Side-chain swaps in a nanobody against a bacterial CPCC domain protein

The target is a cysteine-rich CPCC domain-containing protein from bacteria, possibly just one domain of it, and the binder is a 117-residue nanobody (VHH).

Target sequence: MAVDASLHACPCCGKRTLPERGHYDICDNCDWEDDPSQESSPDRGGGANVVSLEEARKNYAKYGVSDPVDCTR

Starting nanobody: QLQLVESGGGLVQAGGSLRLSCTASGSTYLMGWFRQGPGKEREFVASINVNNGDTYYVDSVKGRFTISRDNAKNTLYLQMNSLKSEDTAVYYCAAEHRYYRKGFSHWGKGTRVTVSS

Co-folded model of the target and the binder:
């Protein structure tokens, strides 16, 4: 199957997993929920995702998921 | 409930190698290894995305440790080479459930690795 060009890149991981942008779809690769307010304010947590987009990007690069949830306690 | 069972820990000389295994009883999406050394907090070691095979490593193990998975056996491996005394820890298998997707929310009981100098 060819790459589906109708899919949009996830703002957290960059993979083409989202059917639309800004519609709260959950990325099938990294679990980021595409909340447009968190994309507009990437340093803010407490939206659809507990972690901010900035934090989610760091988590993805390190762990492979946007929110690893209490993994180091 | 998703169950994770580790094996393969033991005593090894510095510079040696060990291979850890973790068998999962259900569907996973992300699997990984964490470790807790004496008196330390649990720290990330490596993870693998079950679907696409992407791997992630903490810097201190890059080039020495290799994470892999056997899909047919639903088994995660950690090949640990060039072991150092600072690798001494209890190693935990951790996973994200395929459908509930809540980060590393499922954990094994751990397997002990001791690296002697």
């Amino acid at each position: 199957m060819a790459v589906d060009a109708s899919l949009h890149a996830c703002p957290c991981c960059g993979k083409r997993t989202l059917p639309e942008r800004g519609h709260y779809d959950i990325c099938d690769n990294c679990d980021w929920e595409d909340d447009p307010s968190q994309e507009s304010s990437p340093d803010r947590g407490g939206g659809a995702n507990v972690v901010s987009l900035e934090e989610a990007r760091k988590n993805y690069a390190k762990y492979g998921v946007s929110d690893p949830v209490d993994c180091t306690r | 409930q998703l169950q994770l069972v580790e094996s393969g820990g033991g005593l090894v000389q510095a510079g040696g190698s060990l291979r850890l295994s973790c068998t999962a009883s259900g569907s996973t999406y992300l699997m990984g290894w964490f470790r807790q050394g004496p008196g330390k907090e649990r720290e990330f070691v490596a993870s693998i995305n079950v679907n696409n095979g992407d791997t992630y490593y903490v810097d201190s193990v890059k080039g020495r440790f290799t994470i892999s998975r056997d899909n047919a056996k639903n088994t995660l491996y950690l090949q640990m080479n060039s072991l150092k005394s600072e690798d001494t820890a209890v190693y935990y298998c951790a996973a994200e459930h395929r459908y509930y997707r809540k980060g590393f929310s499922h954990w094994g009981k751990g397997t002990r690795v001791t690296v002697s100098s």

The site on the target includes a polar, acidic stretch (Asp28, Asn29, Asp31, Glu33), a helical segment from Tyr60 to Tyr63, and the loop that follows through Gly64, Val65, Pro68 and Cys71. Numbering runs sequentially along each chain and follows no antibody scheme.

Every structure and binding effect here is a computed prediction, not a measurement. Each mutant is made from, and compared with, the best design so far, which I call the parent.

1. Binding after L30G is predicted to be much weaker. Leu30, in the binder's CDR1, rests against target Val65, and with glycine there the complex cannot be modelled reliably. Glycine removes the hydrophobic side chain and loosens the backbone, and either could account for the loss. The starting design remains the parent.

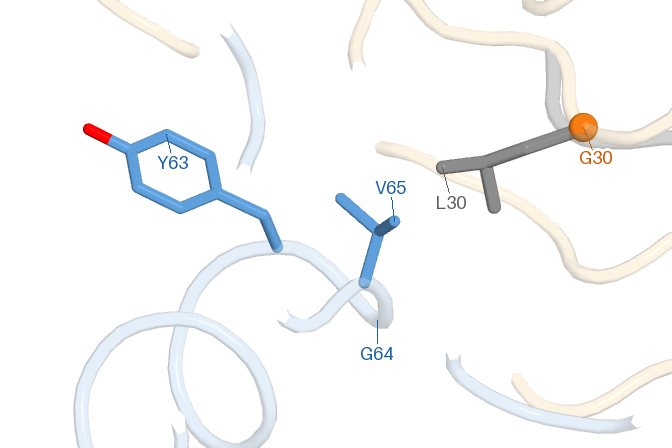
L30G laid onto the parent's pose, with the old side chain in gray, the new residue in orange and target Tyr63, Gly64 and Val65 in blue. The close-ups each come from a single predicted structure, whose polar contacts are dashed; the text goes by what most predictions agree on, which may be fewer bonds.

2. For binding to the target, L30R is predicted to be harmful. The drop is smaller than with glycine, though again no trustworthy pose emerges. Arginine's aliphatic stem may partly stand in for leucine, but its charged tip is a poor partner for target Val65. Leu30 stays.

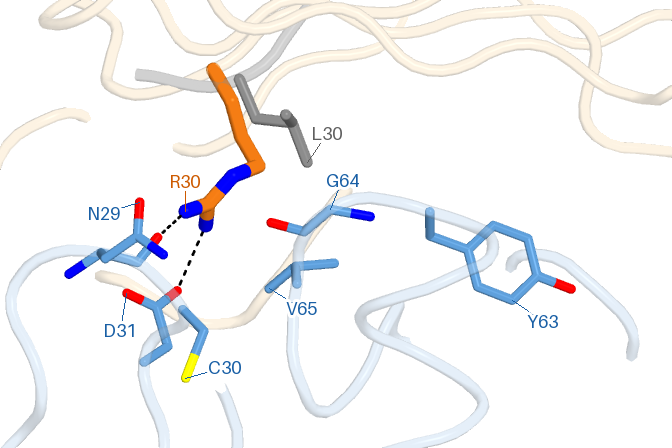
L30R with target Asn29, Asp31 and Tyr63 through Val65.

3. For Y29K, the predicted outcome is a large gain of affinity. Tyr29 in CDR1 hydrogen-bonds to the backbone of target Asp28 and lies against target Asn29. Lysine keeps both interactions and adds salt bridges to target Asp28 and Asp31, so the likely benefit is a positive charge meeting an acidic patch. Binder Arg101 also trades its hydrogen bond to the Asp28 backbone for contact with target Ile26. This mutant becomes the parent.

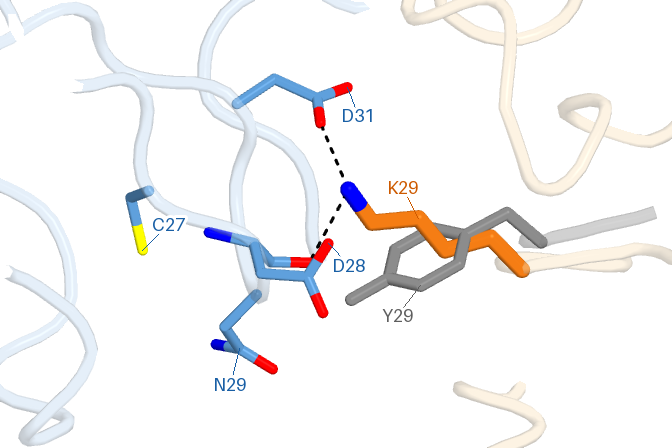
Y29K beside target Cys27, Asp28, Asn29 and Asp31.

4. Modelling suggests that F104I costs the binder much of its affinity. Phe104 in CDR3 nestles against target Tyr63, Pro68 and Cys71, and makes a backbone-to-backbone hydrogen bond with Pro68. Isoleucine keeps only the Cys71 contact, and binder Arg101 loses its packing against target Ile26 and Asp31. A shorter, branched side chain apparently cannot span the surface that the ring covers. Phe104 stays.

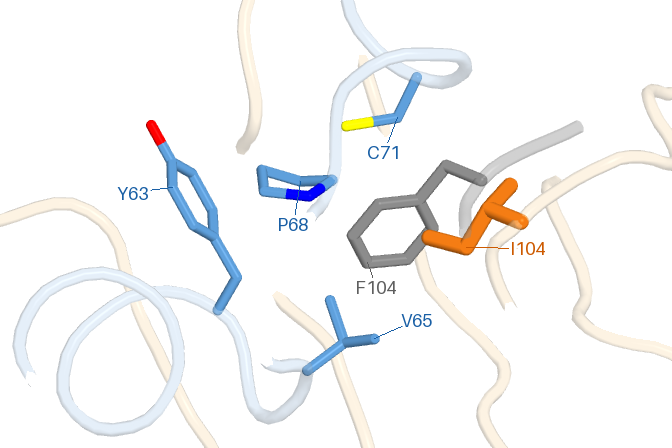
F104I among target Tyr63, Val65, Pro68 and Cys71.

5. N49F on the binder sends predicted binding far below the parent's. Binder Asn49, in CDR2, hydrogen-bonds to target Asn29. A phenyl ring cannot make that bond and may be too bulky for the spot, although the mutant gives no dependable pose in which to check either idea. The swap is dropped.

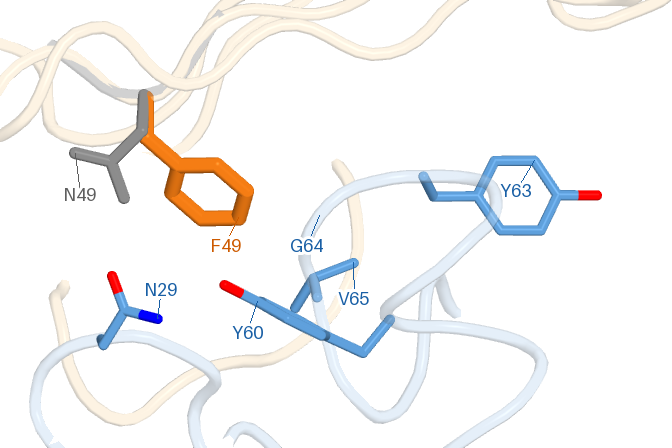
N49F laid onto the parent's pose, with target Asn29, Tyr60 and Tyr63 through Val65.

6. Binding after G103E is expected to be far weaker. Gly103 in CDR3 only grazes target Asp31, Asp67 and Pro68, and the glutamate version cannot be placed on the target with confidence. Repulsion from the two aspartates is plausible, but so is a lack of room or a backbone shape that needs glycine. The parent is unchanged.

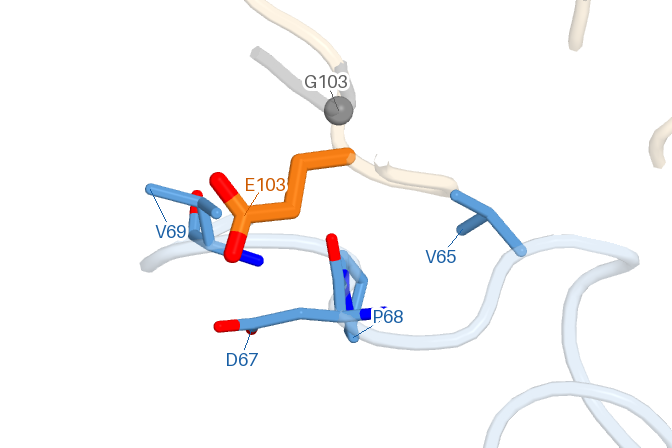
G103E laid onto the parent's pose, near target Val65, Asp67, Pro68 and Val69.

7. F104V is computed to be very harmful to binding. Valine is smaller still than isoleucine, and this time the model settles on no reliable arrangement. Presumably it cannot replace the ring's contacts with target Tyr63, Pro68 and Cys71, and the parent keeps phenylalanine.

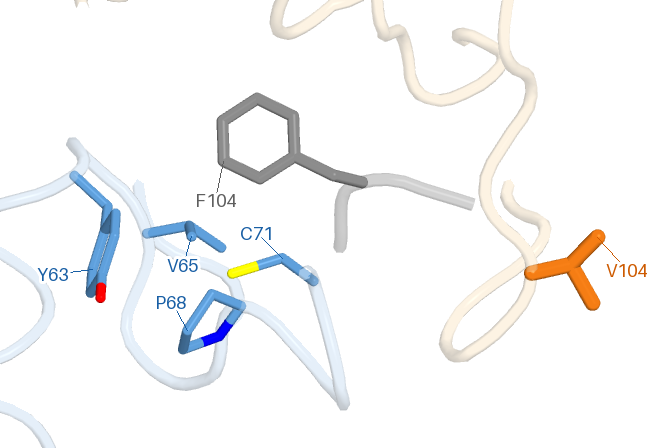
F104V laid onto the parent's pose, with target Tyr63, Val65, Pro68 and Cys71.

8. For K29R, the prediction is essentially no change in affinity. Like lysine, arginine hydrogen-bonds to the backbone of target Asp28 and forms salt bridges with Asp28 and Asp31. Elsewhere, binder Tyr56 loses contact with target Lys62. Position 29 seems to care more about the charge than about which side chain delivers it. Lys29 is retained.

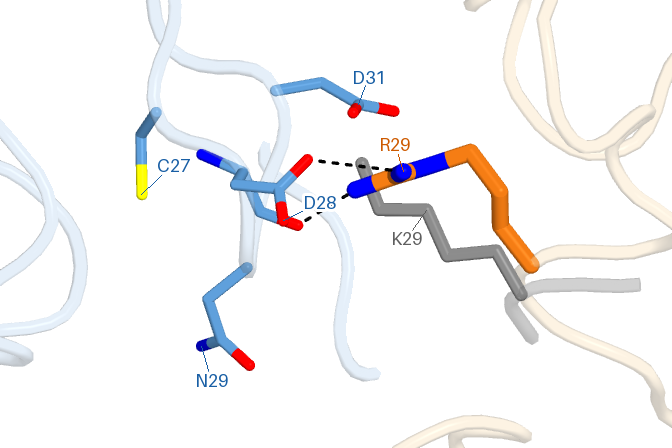
K29R beside target Cys27, Asp28, Asn29 and Asp31.

9. Modelling suggests that the binder gains affinity with Y56W. Tyr56, just past CDR2, hydrogen-bonds to target Tyr60 and lies over Lys62, Tyr63 and Gly64. Tryptophan bonds to the Tyr60 backbone and covers the whole run from Tyr60 to Gly64, so its larger ring probably fits the end of this helix better. Other contacts adjust too: binder Leu30 reaches target Gly64, binder Arg101 gains a salt bridge to target Glu33 while losing one to Asp28, and binder Lys29 comes off target Asn29. The parent now carries Y29K and Y56W.

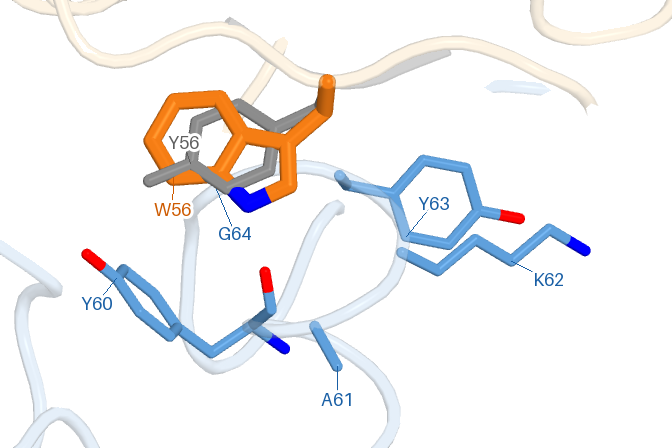
Y56W alongside target Tyr60, Ala61, Lys62, Tyr63 and Gly64.

10. E96I on the binder moves predicted binding up from the parent's. Glu96, near the start of CDR3, holds a negative charge close to target Asp31. Isoleucine removes that charge and makes a hydrophobic contact with target Val65. Both effects could help, and this one swap cannot separate them. E96I joins Y29K and Y56W in the parent.

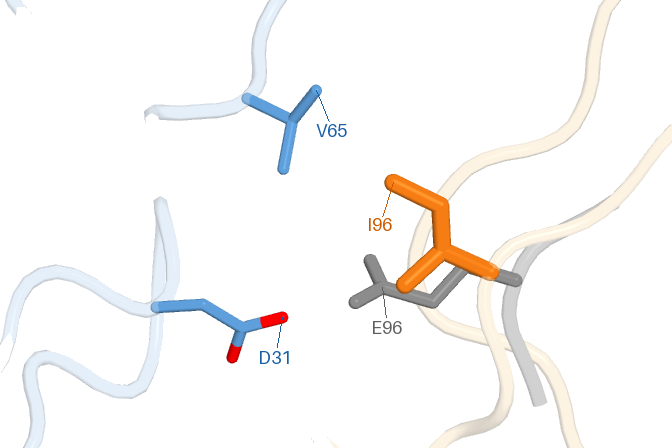
E96I with target Asp31 and Val65.

11. Binding after F104L is predicted to be much weaker. Leucine loses the ring's contacts with target Tyr63, Pro68 and Cys71, along with the backbone hydrogen bond, and merely brushes target Val69. The nanobody shifts on the target, and its Arg98 leaves target Asp28 for Asp31 and Glu33. With isoleucine, valine and leucine all faring badly, hydrophobicity alone looks insufficient, and the flat ring probably matters. Phe104 stays.

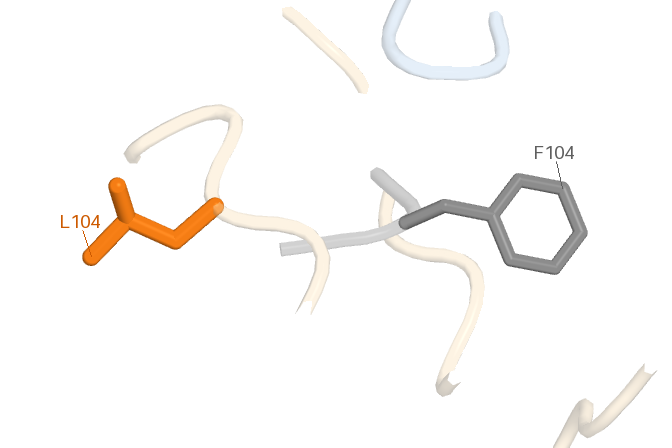
F104L with the parent laid onto the new pose, where no target residue is near enough to be drawn.

12. For binding to the target, R98P is modelled as inconsequential. Arg98 in CDR3 forms a salt bridge with target Asp28, whereas proline makes no lasting contact. Binder Lys29 loses its bridge to Asp28 as well. That suggests the Asp28 bridges are dispensable, and that Lys29's pairing with target Asp31 may count for more. The parent keeps Arg98.

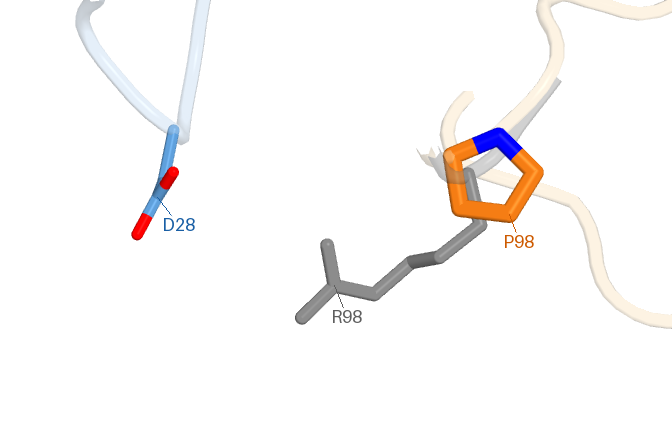
R98P with target Asp28.

13. For G103D, the predicted outcome is a large loss of affinity. In this parent, Gly103 skims target Asp67, Pro68 and Val69, but aspartate finds no stable partner and the nanobody changes position. Binder Arg42 loses its hydrogen bond to the backbone of target Cys71, and binder Ile96 leaves target Val65. Binder Arg98 exchanges target Asp28 for Asp31 and Ala48, which evidently does not compensate. The swap is dropped.

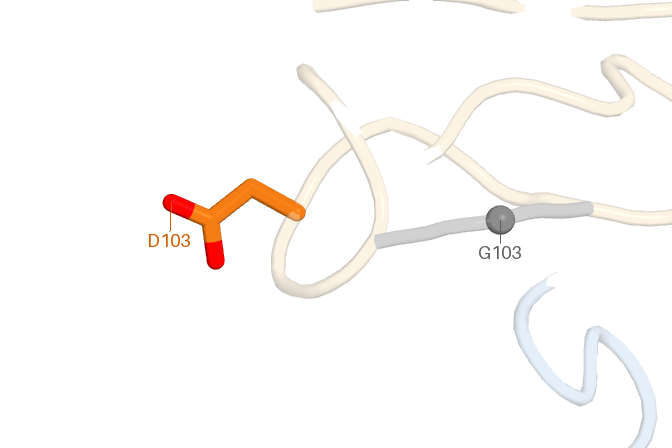
G103D with the parent laid onto the new pose and no target residue close enough to show.

14. Modelling suggests that the binder retains its affinity with S47T. Ser47, on the strand leading into CDR2, hydrogen-bonds to the backbone of target Tyr63, and threonine does the same, presumably because it keeps the hydroxyl. Binder Phe104 loses contact with Tyr63 at no evident cost, hinting that its hold on target Pro68 and Cys71 matters more. Ser47 stays.

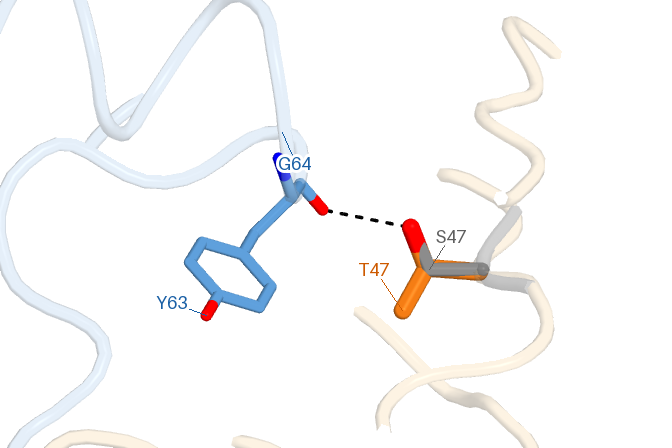
S47T next to target Tyr63 and Gly64.

15. G103E, now on a binder that also carries Trp56 and Ile96, puts predicted binding far below the parent's. Glutamate replaces glycine's light touch on the target loop with no steady contact of its own. Meanwhile binder Lys29 loses its bridge to target Asp28, Leu30 its contact with target Gly64, and Arg42 its bond to target Cys71. The swaps adopted since mutant 6 do not rescue glutamate, so Gly103 stays.

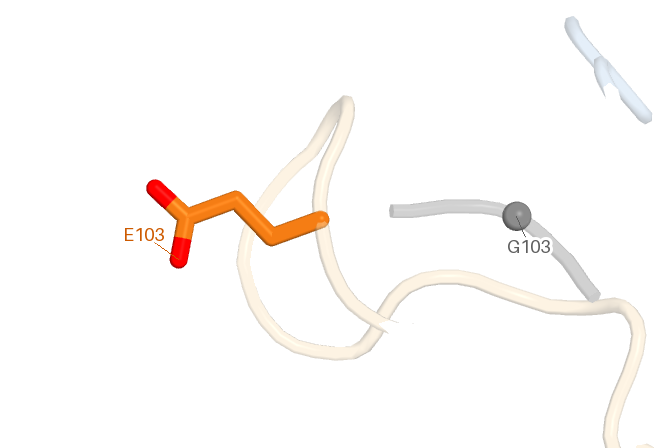
G103E with the parent laid onto the new pose and no target residue within drawing range.

16. Binding after G103Y is computed to be far weaker. Tyrosine does settle against target Val69, which glycine only skims. However, binder Leu30 loses target Gly64, and binder Phe34 and Arg42 lose their contacts with target Cys71. Since a neutral side chain also does badly, charge alone cannot explain this position. More likely, added bulk or the loss of glycine's backbone freedom disturbs how CDR3 sits. The parent stands.

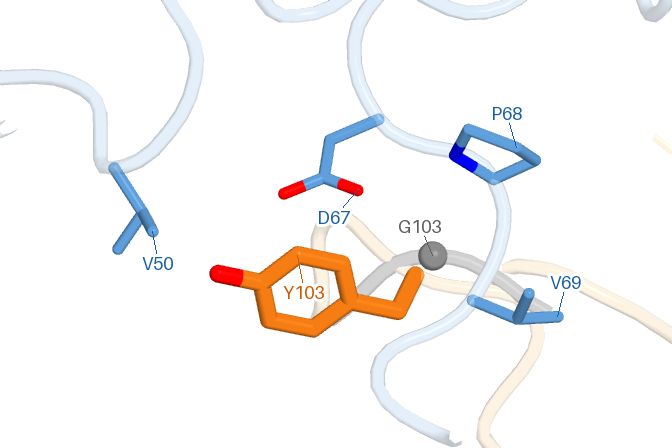
G103Y with target Val50, Asp67, Pro68 and Val69.

The best design overall is mutant 10, which carries Y29K, Y56W and E96I. It is predicted to bind far better than the starting nanobody, and its interface is modelled with confidence.

Final nanobody: QLQLVESGGGLVQAGGSLRLSCTASGSTKLMGWFRQGPGKEREFVASINVNNGDTWYVDSVKGRFTISRDNAKNTLYLQMNSLKSEDTAVYYCAAIHRYYRKGFSHWGKGTRVTVSS

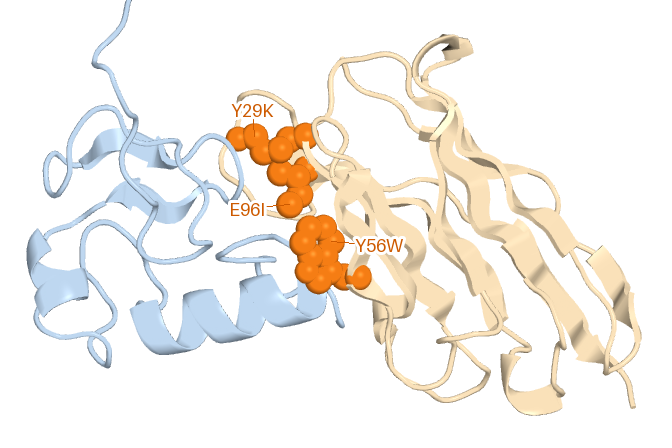
The whole final complex, with the target in pale blue, the binder in pale orange and the side chains changed by Y29K, Y56W and E96I as orange spheres.

So what does this target want? At its acidic patch, the predictions favor a positive charge at binder position 29, either lysine or arginine, and hydrophobic isoleucine over glutamate at 96. Salt bridges to target Asp28 appear optional. Along the target helix and the start of the loop after it, they favor a broad tryptophan ring at binder position 56, leucine at 30, and a small hydroxyl side chain, serine or threonine, at 47.

Against target Pro68 and Cys71, the predictions favor the binder's Gly103 and Phe104 pair: no side chain at the first position and an aromatic ring at the second. Binder Phe34, Arg42 and Trp107 also meet target Cys71, while Phe44 meets target Tyr63 and Asp54 pairs with target Lys15, though no mutant tests these. The swaps to avoid, on predicted binding, are aliphatic replacements for Phe104, acidic or bulky residues at 103, glycine or arginine at 30, and phenylalanine in place of the binder's hydrogen-bonding Asn49.